# Side-chain replacements in a minibinder against a Dabb family protein

Target, a Dabb family protein from a Saprospiraceae bacterium: MNRRLFNSLGFTSLLAPMTGFNISLESKDPKQMKDIFIHHVFVWLKNPESESDLSQLIEGLQGLTKIKSIKSYHLGVPAATKRDVIDATYAVSWLTIFANSADEQAYQIDQIHLDFIKNYKHLWSKIVVYDSIDHE

Starting minibinder, 80 residues: QQQAANANRFEIEVDDDDDDDNYALIMYFMYQKRRLQRQLAAAEEEEDEDNKEESKIEIKMLKKMLKKMEKIIEELMQQQ

Folding the sequences together gives this model.
């Protein structure tokens, strides 16, 4: 009974939905993010080999997602890529996206952000920040 | 010193001492304070009769944020 339903759904469902001519042509190119302010932070740990310190830093950064002015975010670690131009020496990559500069500044002074710094600043040895806006 | 060449890049290195940690954070929030001051100055210069209400709201918001930024810096300096 379940196997007959599984086979039927898996095969037929893939053909129906995406024949919209306009959508297919527009979706060829990647979507551009526009009218945003990007605040991108790279963090180095005092103890880079400490899995406990890394876990604590990640937990603290996840707490920042409660800040209402954040439009979207990405919390990452170095990818397993190796080339001379790749700096994979950081512990975490904290990418936040805001609607504008004022929303990012509201994030900076948010009590959640201040508490994060107070509680977790003992973990890091270096921070590098890149702020960017639309090229136009 | 990270002004014109790296206006949108900021780097902080921290020694193991707590005092050194606060110094780097003080410099970081001083940088953020200067950003707010420039935005406030621009908002005050663009104020005119046609946009006075919207400008007044923006200026009030920026002044409130600037005061909080100043308090953050003061508290960090007191911890040293």

The site had two parts. A target strand running from Ser125 to Asp131 paired through backbone hydrogen bonds with binder residues 8 to 14, mostly in the binder's second strand. Beside it, a helical target surface from Ser101 to Lys121 met the binder's two helices, offering polar side chains at Glu104, Gln105 and Gln108 and nonpolar ones at Ile109, Leu114 and Ile117.

All structures and binding effects described here were predicted by computation, and none was measured. Each candidate was made from, and compared with, the best design so far. Below, target residues are identified as such, and all others belong to the binder.

## Y31M, L36T and M69Y

With Y31M, L36T and M69Y, predicted affinity was far lower. In the starting helices, Leu36 had rested against target Gln105 and Met69 against target Ile109, while Tyr31 only grazed target Asp131. The candidate could not be placed reliably on the target, so its contacts offered no explanation.

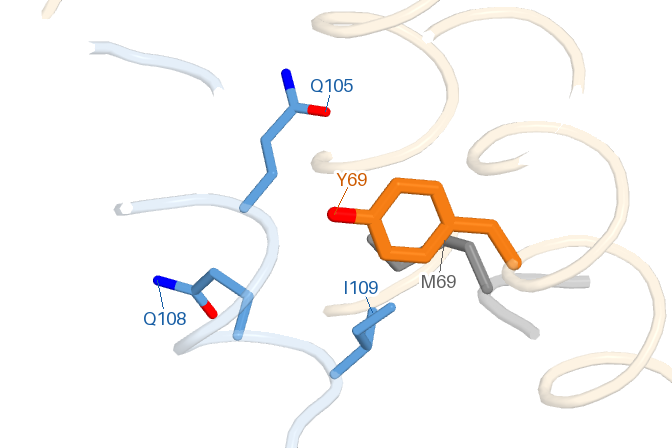
M69Y near target Gln105, Gln108 and Ile109, with the old side chain gray, the new one orange and target residues blue. These views use one predicted model apiece and draw its polar contacts as dashes; the discussion ignores those that don't recur across predictions.

## N8G, I12M and V14F

The candidate carrying N8G, I12M and V14F came out far ahead in the prediction and became the best design so far. All three positions kept their backbone hydrogen bonds, although Gly8 gave up packing against target Asp131. Met12 added side-chain contact with target Ile127. Where Val14 had touched only target Ser125, Phe14 also reached target Trp124 and Ile127. The larger side chains plausibly buried more nonpolar surface along the paired strands, though no replacement was tested alone.

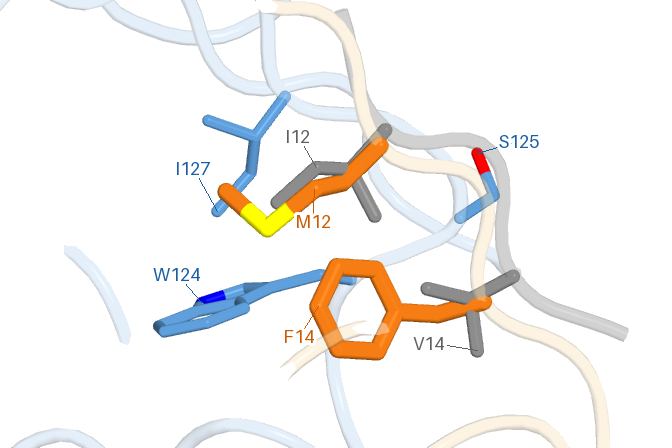
V14F and I12M beside target Trp124, Ser125 and Ile127.

## R9A, E11I and F14N

R9A, E11I and F14N were expected to give a much weaker binder. Ala9 lacked the arginine's hydrogen bond to target Tyr130 and its contact with target Val128, and Ile11 could not keep the salt bridge to target Lys126. Asn14 hydrogen-bonded to the backbone of target Lys121 and Trp124 but no longer touched target Ile127. The new polar contacts apparently did not repay these losses along the strand.

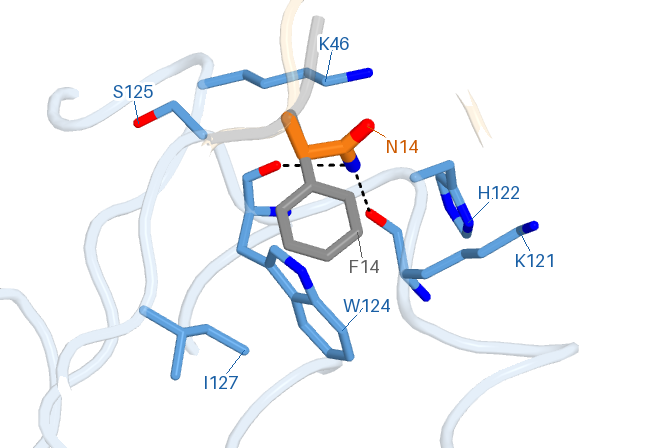
F14N among target Lys121, Trp124, Ser125 and Ile127.

## D21H, M65L and K68Q

Predicted affinity was much lower after D21H, M65L and K68Q. In the first helix, His21 leaned on target Lys121, whereas Asp21 had brushed target Lys46. In the second, Leu65 touched target Ala102 in place of target Gln105, and Gln68 stayed against target Ile109. Elsewhere, Met12 lost contact with target Ile127 and Asp15 its hydrogen bond to target Lys46, so the cost may have been partly indirect.

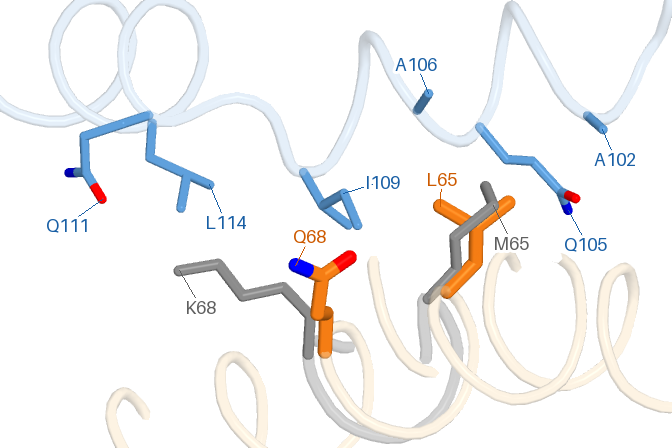
M65L and K68Q facing target Ala102, Gln105, Ala106 and Ile109.

## R35K and K68R

The pair R35K and K68R came out far behind in the prediction, despite preserving both charges. Arg35, in the first helix, had hydrogen-bonded to target Ser101 and Gln105 and formed a salt bridge with target Glu104. Lys35 bridged to target Glu104 and Asp131 but lost the other contacts, perhaps because an amine cannot engage as many neighbors as arginine's broad guanidinium group. Arg68 added hydrogen bonds to target Gln111 and the backbone of target Ile109.

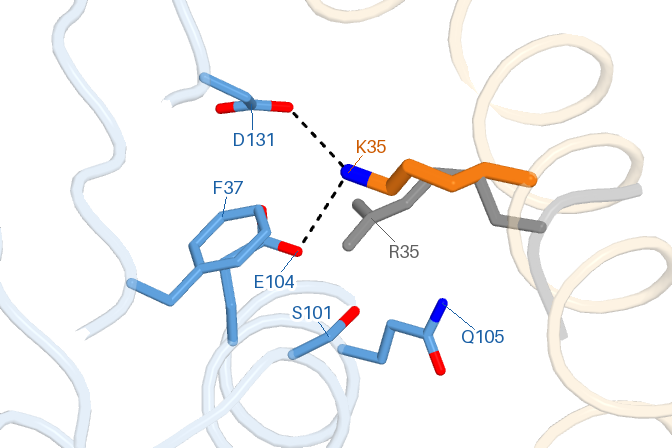
R35K amid target Ser101, Glu104, Gln105 and Asp131.

## A4S and D15E

A4S with D15E was expected to be a weaker binder. Position 4, in the first strand, had no lasting contact with the target in either form, and Glu15, in the loop after the second strand, kept the backbone hydrogen bond to target Lys46. The contacts did not account for the decline.

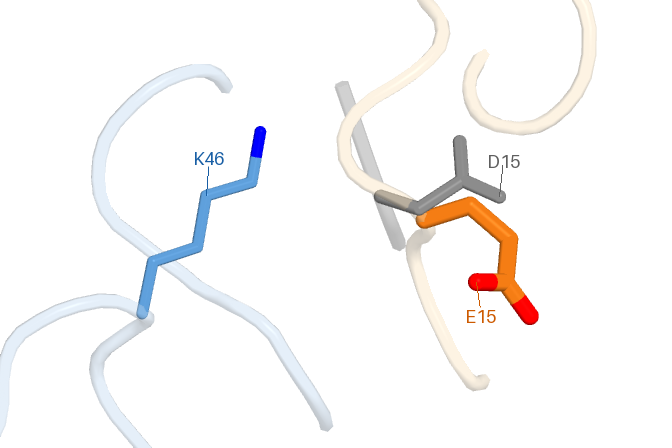
D15E next to target Lys46.

## D15S and R35K

D15S and R35K left predicted affinity about unchanged and were not kept. Ser15 preserved the backbone hydrogen bond to target Lys46. Lys35 again traded its bonds to target Ser101 and Gln105 for a salt bridge to target Asp131, while Tyr31 gained a hydrogen bond to that same aspartate. Lysine at position 35 could therefore be tolerated in some combinations.

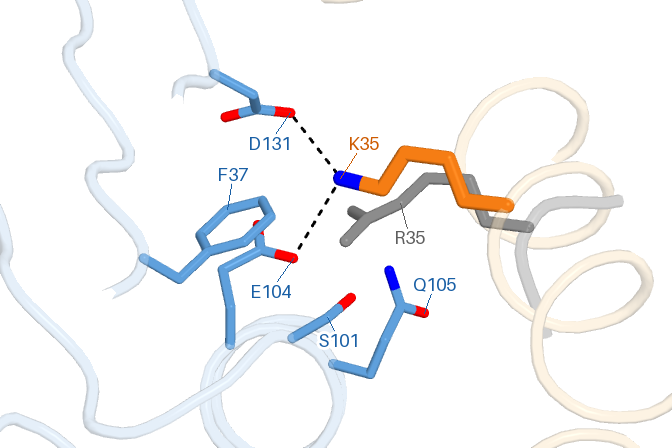
R35K with target Phe37, Ser101, Glu104, Gln105 and Asp131.

## R9I, F29Y and K68I

The combination of R9I, F29Y and K68I had far lower predicted affinity. Phe29, in the first helix, had lain on target Leu114 and Ile117. Tyr29 hydrogen-bonded to target His113 and the backbone of target Gln108 but left the leucine, suggesting that a hydroxyl suited this nonpolar patch poorly. Ile9 lost the hydrogen bond to target Tyr130, another possible cause, while Ile68 still touched target Ile109.

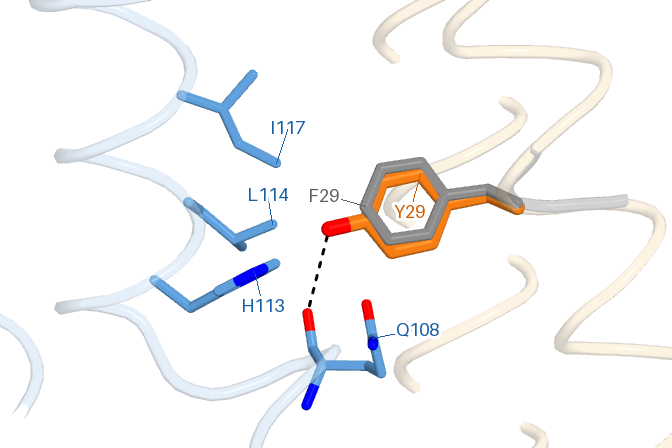
F29Y near target Gln108, His113, Leu114 and Ile117.

## F14H and K68P

F14H and K68P put the candidate far behind in the prediction. His14 stayed against target Trp124 and Ser125 and bonded to the tryptophan's backbone, but this smaller, more polar ring missed target Ile127. Pro68 still touched target Ile109. Proline lacks a backbone amide hydrogen, however, and may have strained the second helix.

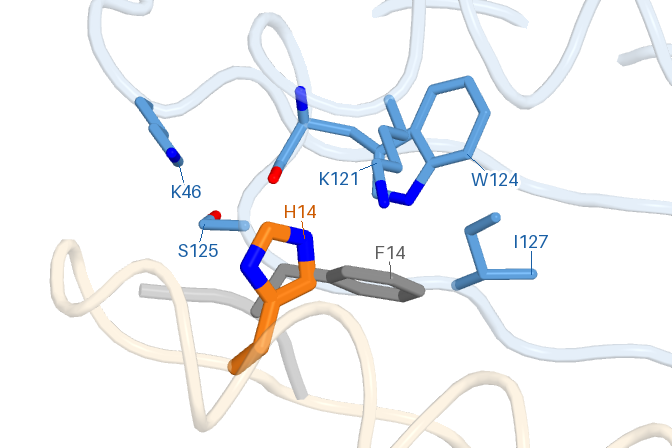
F14H beside target Trp124, Ser125 and Ile127.

## A4E, D15N and Q32D

Predicted affinity was lower with A4E, D15N and Q32D. Gln32, in the first helix, had made a backbone hydrogen bond to target Gln105 and rested on target Gln108. Asp32 lost both contacts and brought a negative charge close to target Glu104, where repulsion was likely. Asn15 let go of target Lys46, and position 4 remained out of contact.

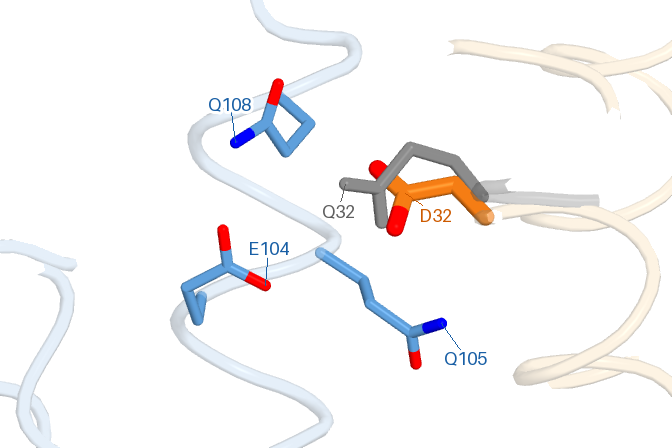
Q32D near target Glu104, Gln105 and Gln108.

## D18E and Q39I

The candidate with D18E and Q39I was expected to be a stronger binder, and both first-helix replacements joined N8G, I12M and V14F in the best design so far. Gln39 had hydrogen-bonded to target Ser101, whereas Ile39 nestled against target Ser101 and Gln105. Nearby, Arg35 exchanged its bond to target Ser101 for a salt bridge to target Asp131. Position 18 had no persistent contact before or after, so closer packing at 39 was the likelier cause, though it was not isolated.

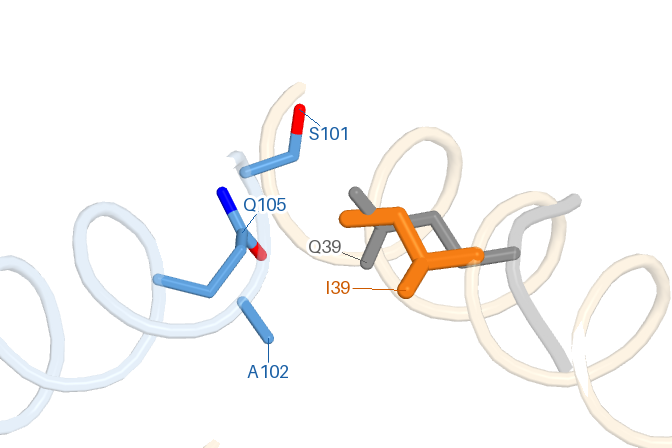
Q39I facing target Ser101, Ala102 and Gln105.

## R35K and K68R with Ile39 present

On the updated design, R35K and K68R came out behind in the prediction. Lys35 retained the salt bridges to target Glu104 and Asp131 but lost the arginine's packing against target Phe37 and Gln105, suggesting that shape mattered as well as charge. Arg68 added a hydrogen bond to target Gln111, while on the strand Met12 slipped off target Ile127.

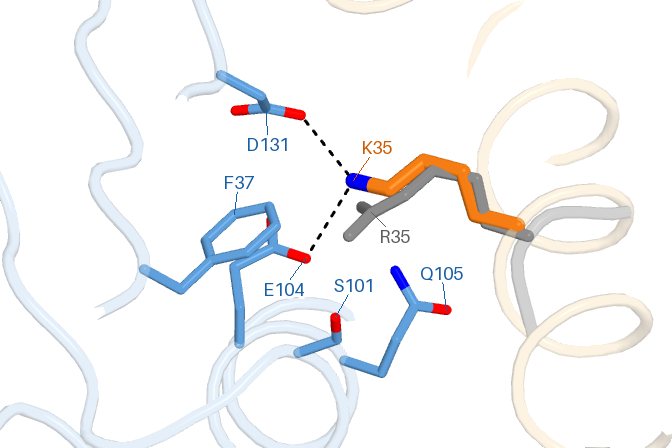
R35K among target Phe37, Glu104, Gln105 and Asp131.

## N51G and K68R

N51G with K68R came out about level in the prediction and was not carried forward. Loop position 51 did not engage the target. Like the lysine, Arg68 lay against target Ile109 and bonded to its backbone, and its extra hydrogen bond to target Gln111 brought no evident benefit. This pointed toward R35K as the costlier member of the preceding pair.

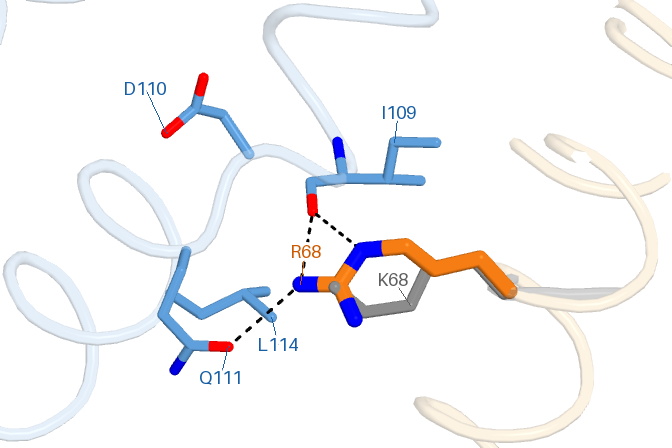
K68R beside target Ile109 and Gln111.

## R9H, Q32K and M61K

A weaker binder was expected from R9H, Q32K and M61K. His9 touched target Tyr130 without hydrogen-bonding to it, and position 61 made no stable contact. Lys32 formed salt bridges with target Glu104 and Asp131, but Arg35 lost its own bridge to that glutamate. The two positive side chains may have competed for the same acidic patch.

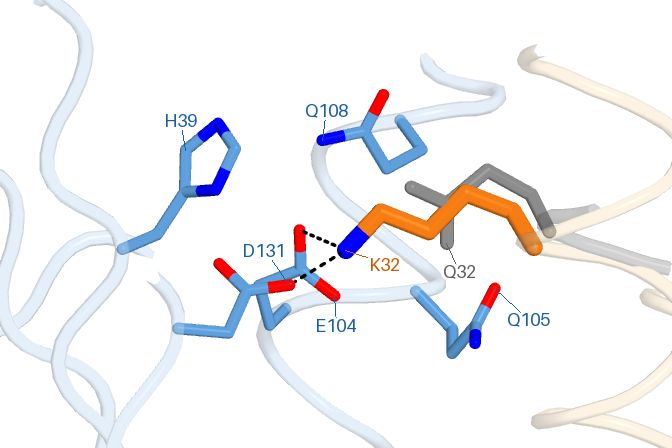
Q32K near target Glu104, Gln105, Gln108 and Asp131.

## R35K and M77K

R35K and M77K lowered predicted affinity. Position 77, late in the second helix, lay outside the interface. Lys35 again kept its salt bridges while losing contact with target Phe37 and Gln105, and Met12 again parted from target Ile127. Lost packing was a plausible cause, although an effect of Lys77 on the binder's fold could not be excluded.

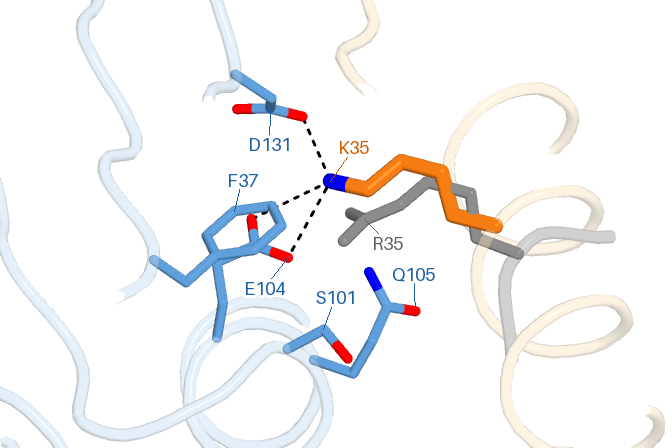
R35K surrounded by target Phe37, Glu104, Gln105 and Asp131.

## D15S and K68R

Predicted affinity was essentially the same with D15S and K68R, and neither was retained. Ser15 made a backbone hydrogen bond to target Lys46, which Asp15 only skimmed in this design, and Arg68 again reached target Gln111. Such bonds may gain little because they replace similar bonds to water.

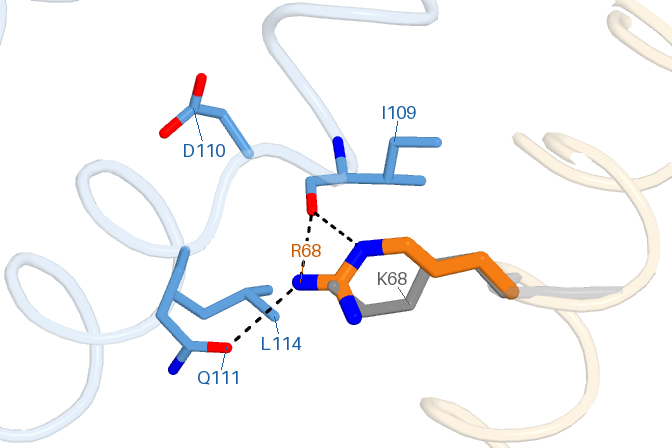
K68R with target Ile109, Asp110, Gln111 and Leu114.

## Y31H and M65W

Y31H and M65W came out roughly even in the prediction, leaving the best design so far in place. His31 lost the tyrosine's marginal contact with target Asp131. Trp65 covered target Gln105, Ala106 and Ile109, as methionine had, and extended to target Ala102. There seemed to be room for a large ring here, without a clear advantage.

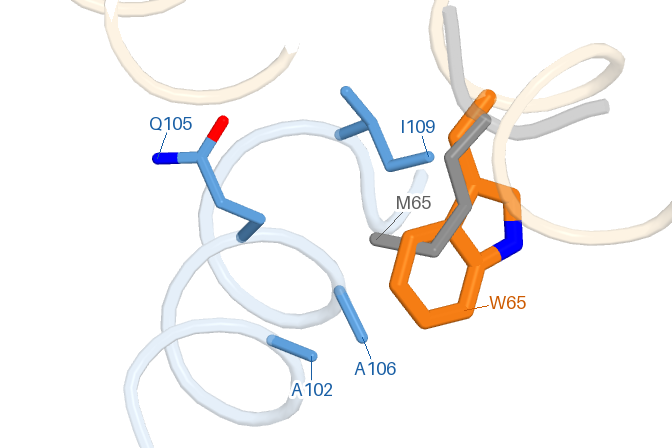
M65W against target Ala102, Gln105, Ala106 and Ile109.

## F14L, N22E and M69R

The candidate bearing F14L, N22E and M69R was expected to be a far weaker binder. Phe14 had rested on target Trp124 and Ser125 and Met69 on target Ile109, while Asn22 had no regular partner. No dependable binding arrangement emerged for the candidate. Removing the ring or placing a charge beside the target isoleucine might have contributed, but both ideas remained conjecture.

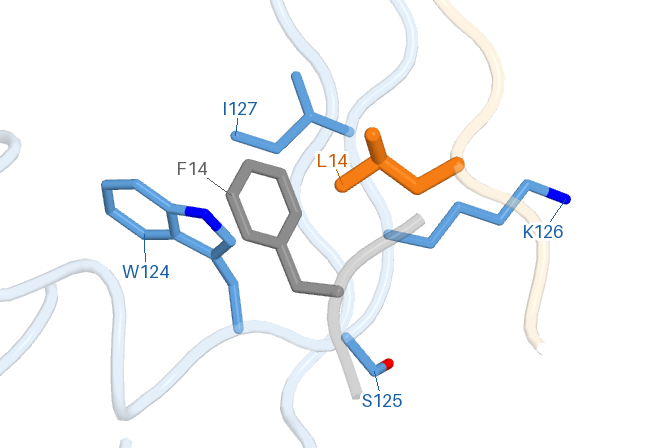
F14L near target Trp124, Ser125 and Ile127, with the candidate superimposed on the earlier design's pose.

## F10L, E11I and F14R

F10L, E11I and F14R gave much lower predicted affinity. Leu10 lost the backbone pairing with target Val129, Ile11 the salt bridge to target Lys126, and Arg14 the hold on target Trp124 and Ser125. Arg9 also lost its hydrogen bond to target Tyr130, and Met12 its packing against target Ile127. Together, the replacements appeared to loosen much of the strand from the target.

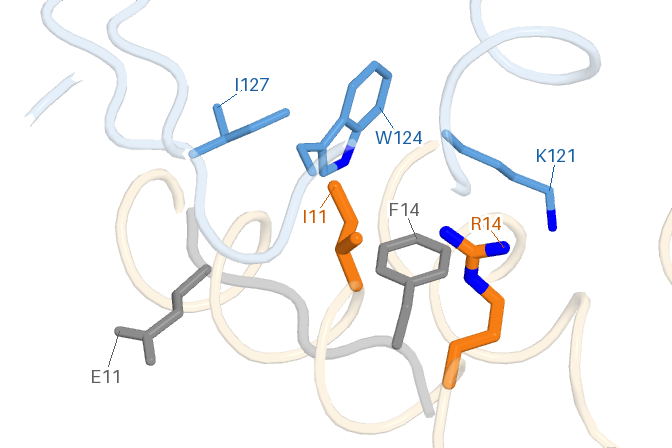
F14R and E11I near target Lys121, Trp124 and Ile127, with the earlier binder superimposed on the new pose.

## The design with N8G, I12M, V14F, D18E and Q39I

The best design overall carried these five replacements. Its predicted affinity was far higher than that of the starting design, and its interface was modelled with confidence.

Final sequence: QQQAANAGRFEMEFDDDEDDDNYALIMYFMYQKRRLQRILAAAEEEEDEDNKEESKIEIKMLKKMLKKMEKIIEELMQQQ

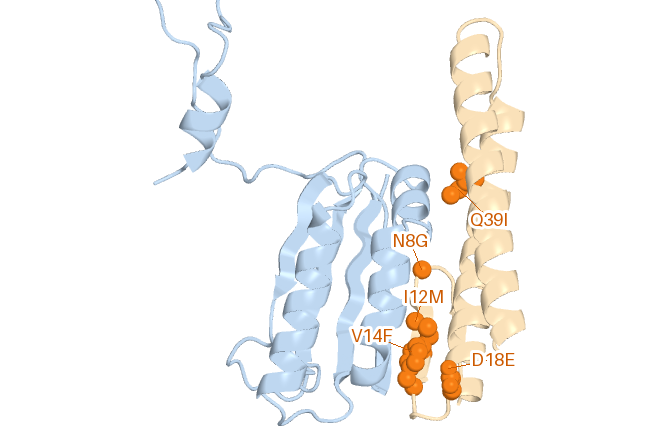
The whole final complex, with the target pale blue, the binder pale orange and side chains that differ from the start as orange spheres.

Along the target strand, the predictions favored intact backbone pairing through binder positions 8, 10, 12 and 14. The preferred side chains were arginine at 9 for target Tyr130, glutamate at 11 for target Lys126, methionine at 12 for target Ile127 and phenylalanine at 14 for target Trp124. Every candidate that replaced Arg9, Glu11 or Phe14 came out behind, though always with other replacements present.

On the helical surface, the predictions favored nonpolar Leu25, Phe29, Met69 and Ile72 over the patch formed by target Ile109, Leu114 and Ile117, with Leu36, Ile39 and Met65 around target Gln105. Tyr28 and a neutral Gln32 supplied hydrogen bonds to target Gln108 and Gln105, and Arg35 combined packing with salt bridges to target Glu104 and Asp131. Serine at 15, tryptophan at 65 and arginine at 68 were tolerated without gain.

With the caution that replacements were always tested in groups, the predictions argued against polar residues at 14, either charge at 32, tyrosine at 29, tyrosine or arginine at 69, proline in the second helix and, in most combinations, lysine at 35. They generally favored preserving close packing over exchanging it for extra hydrogen bonds or salt bridges.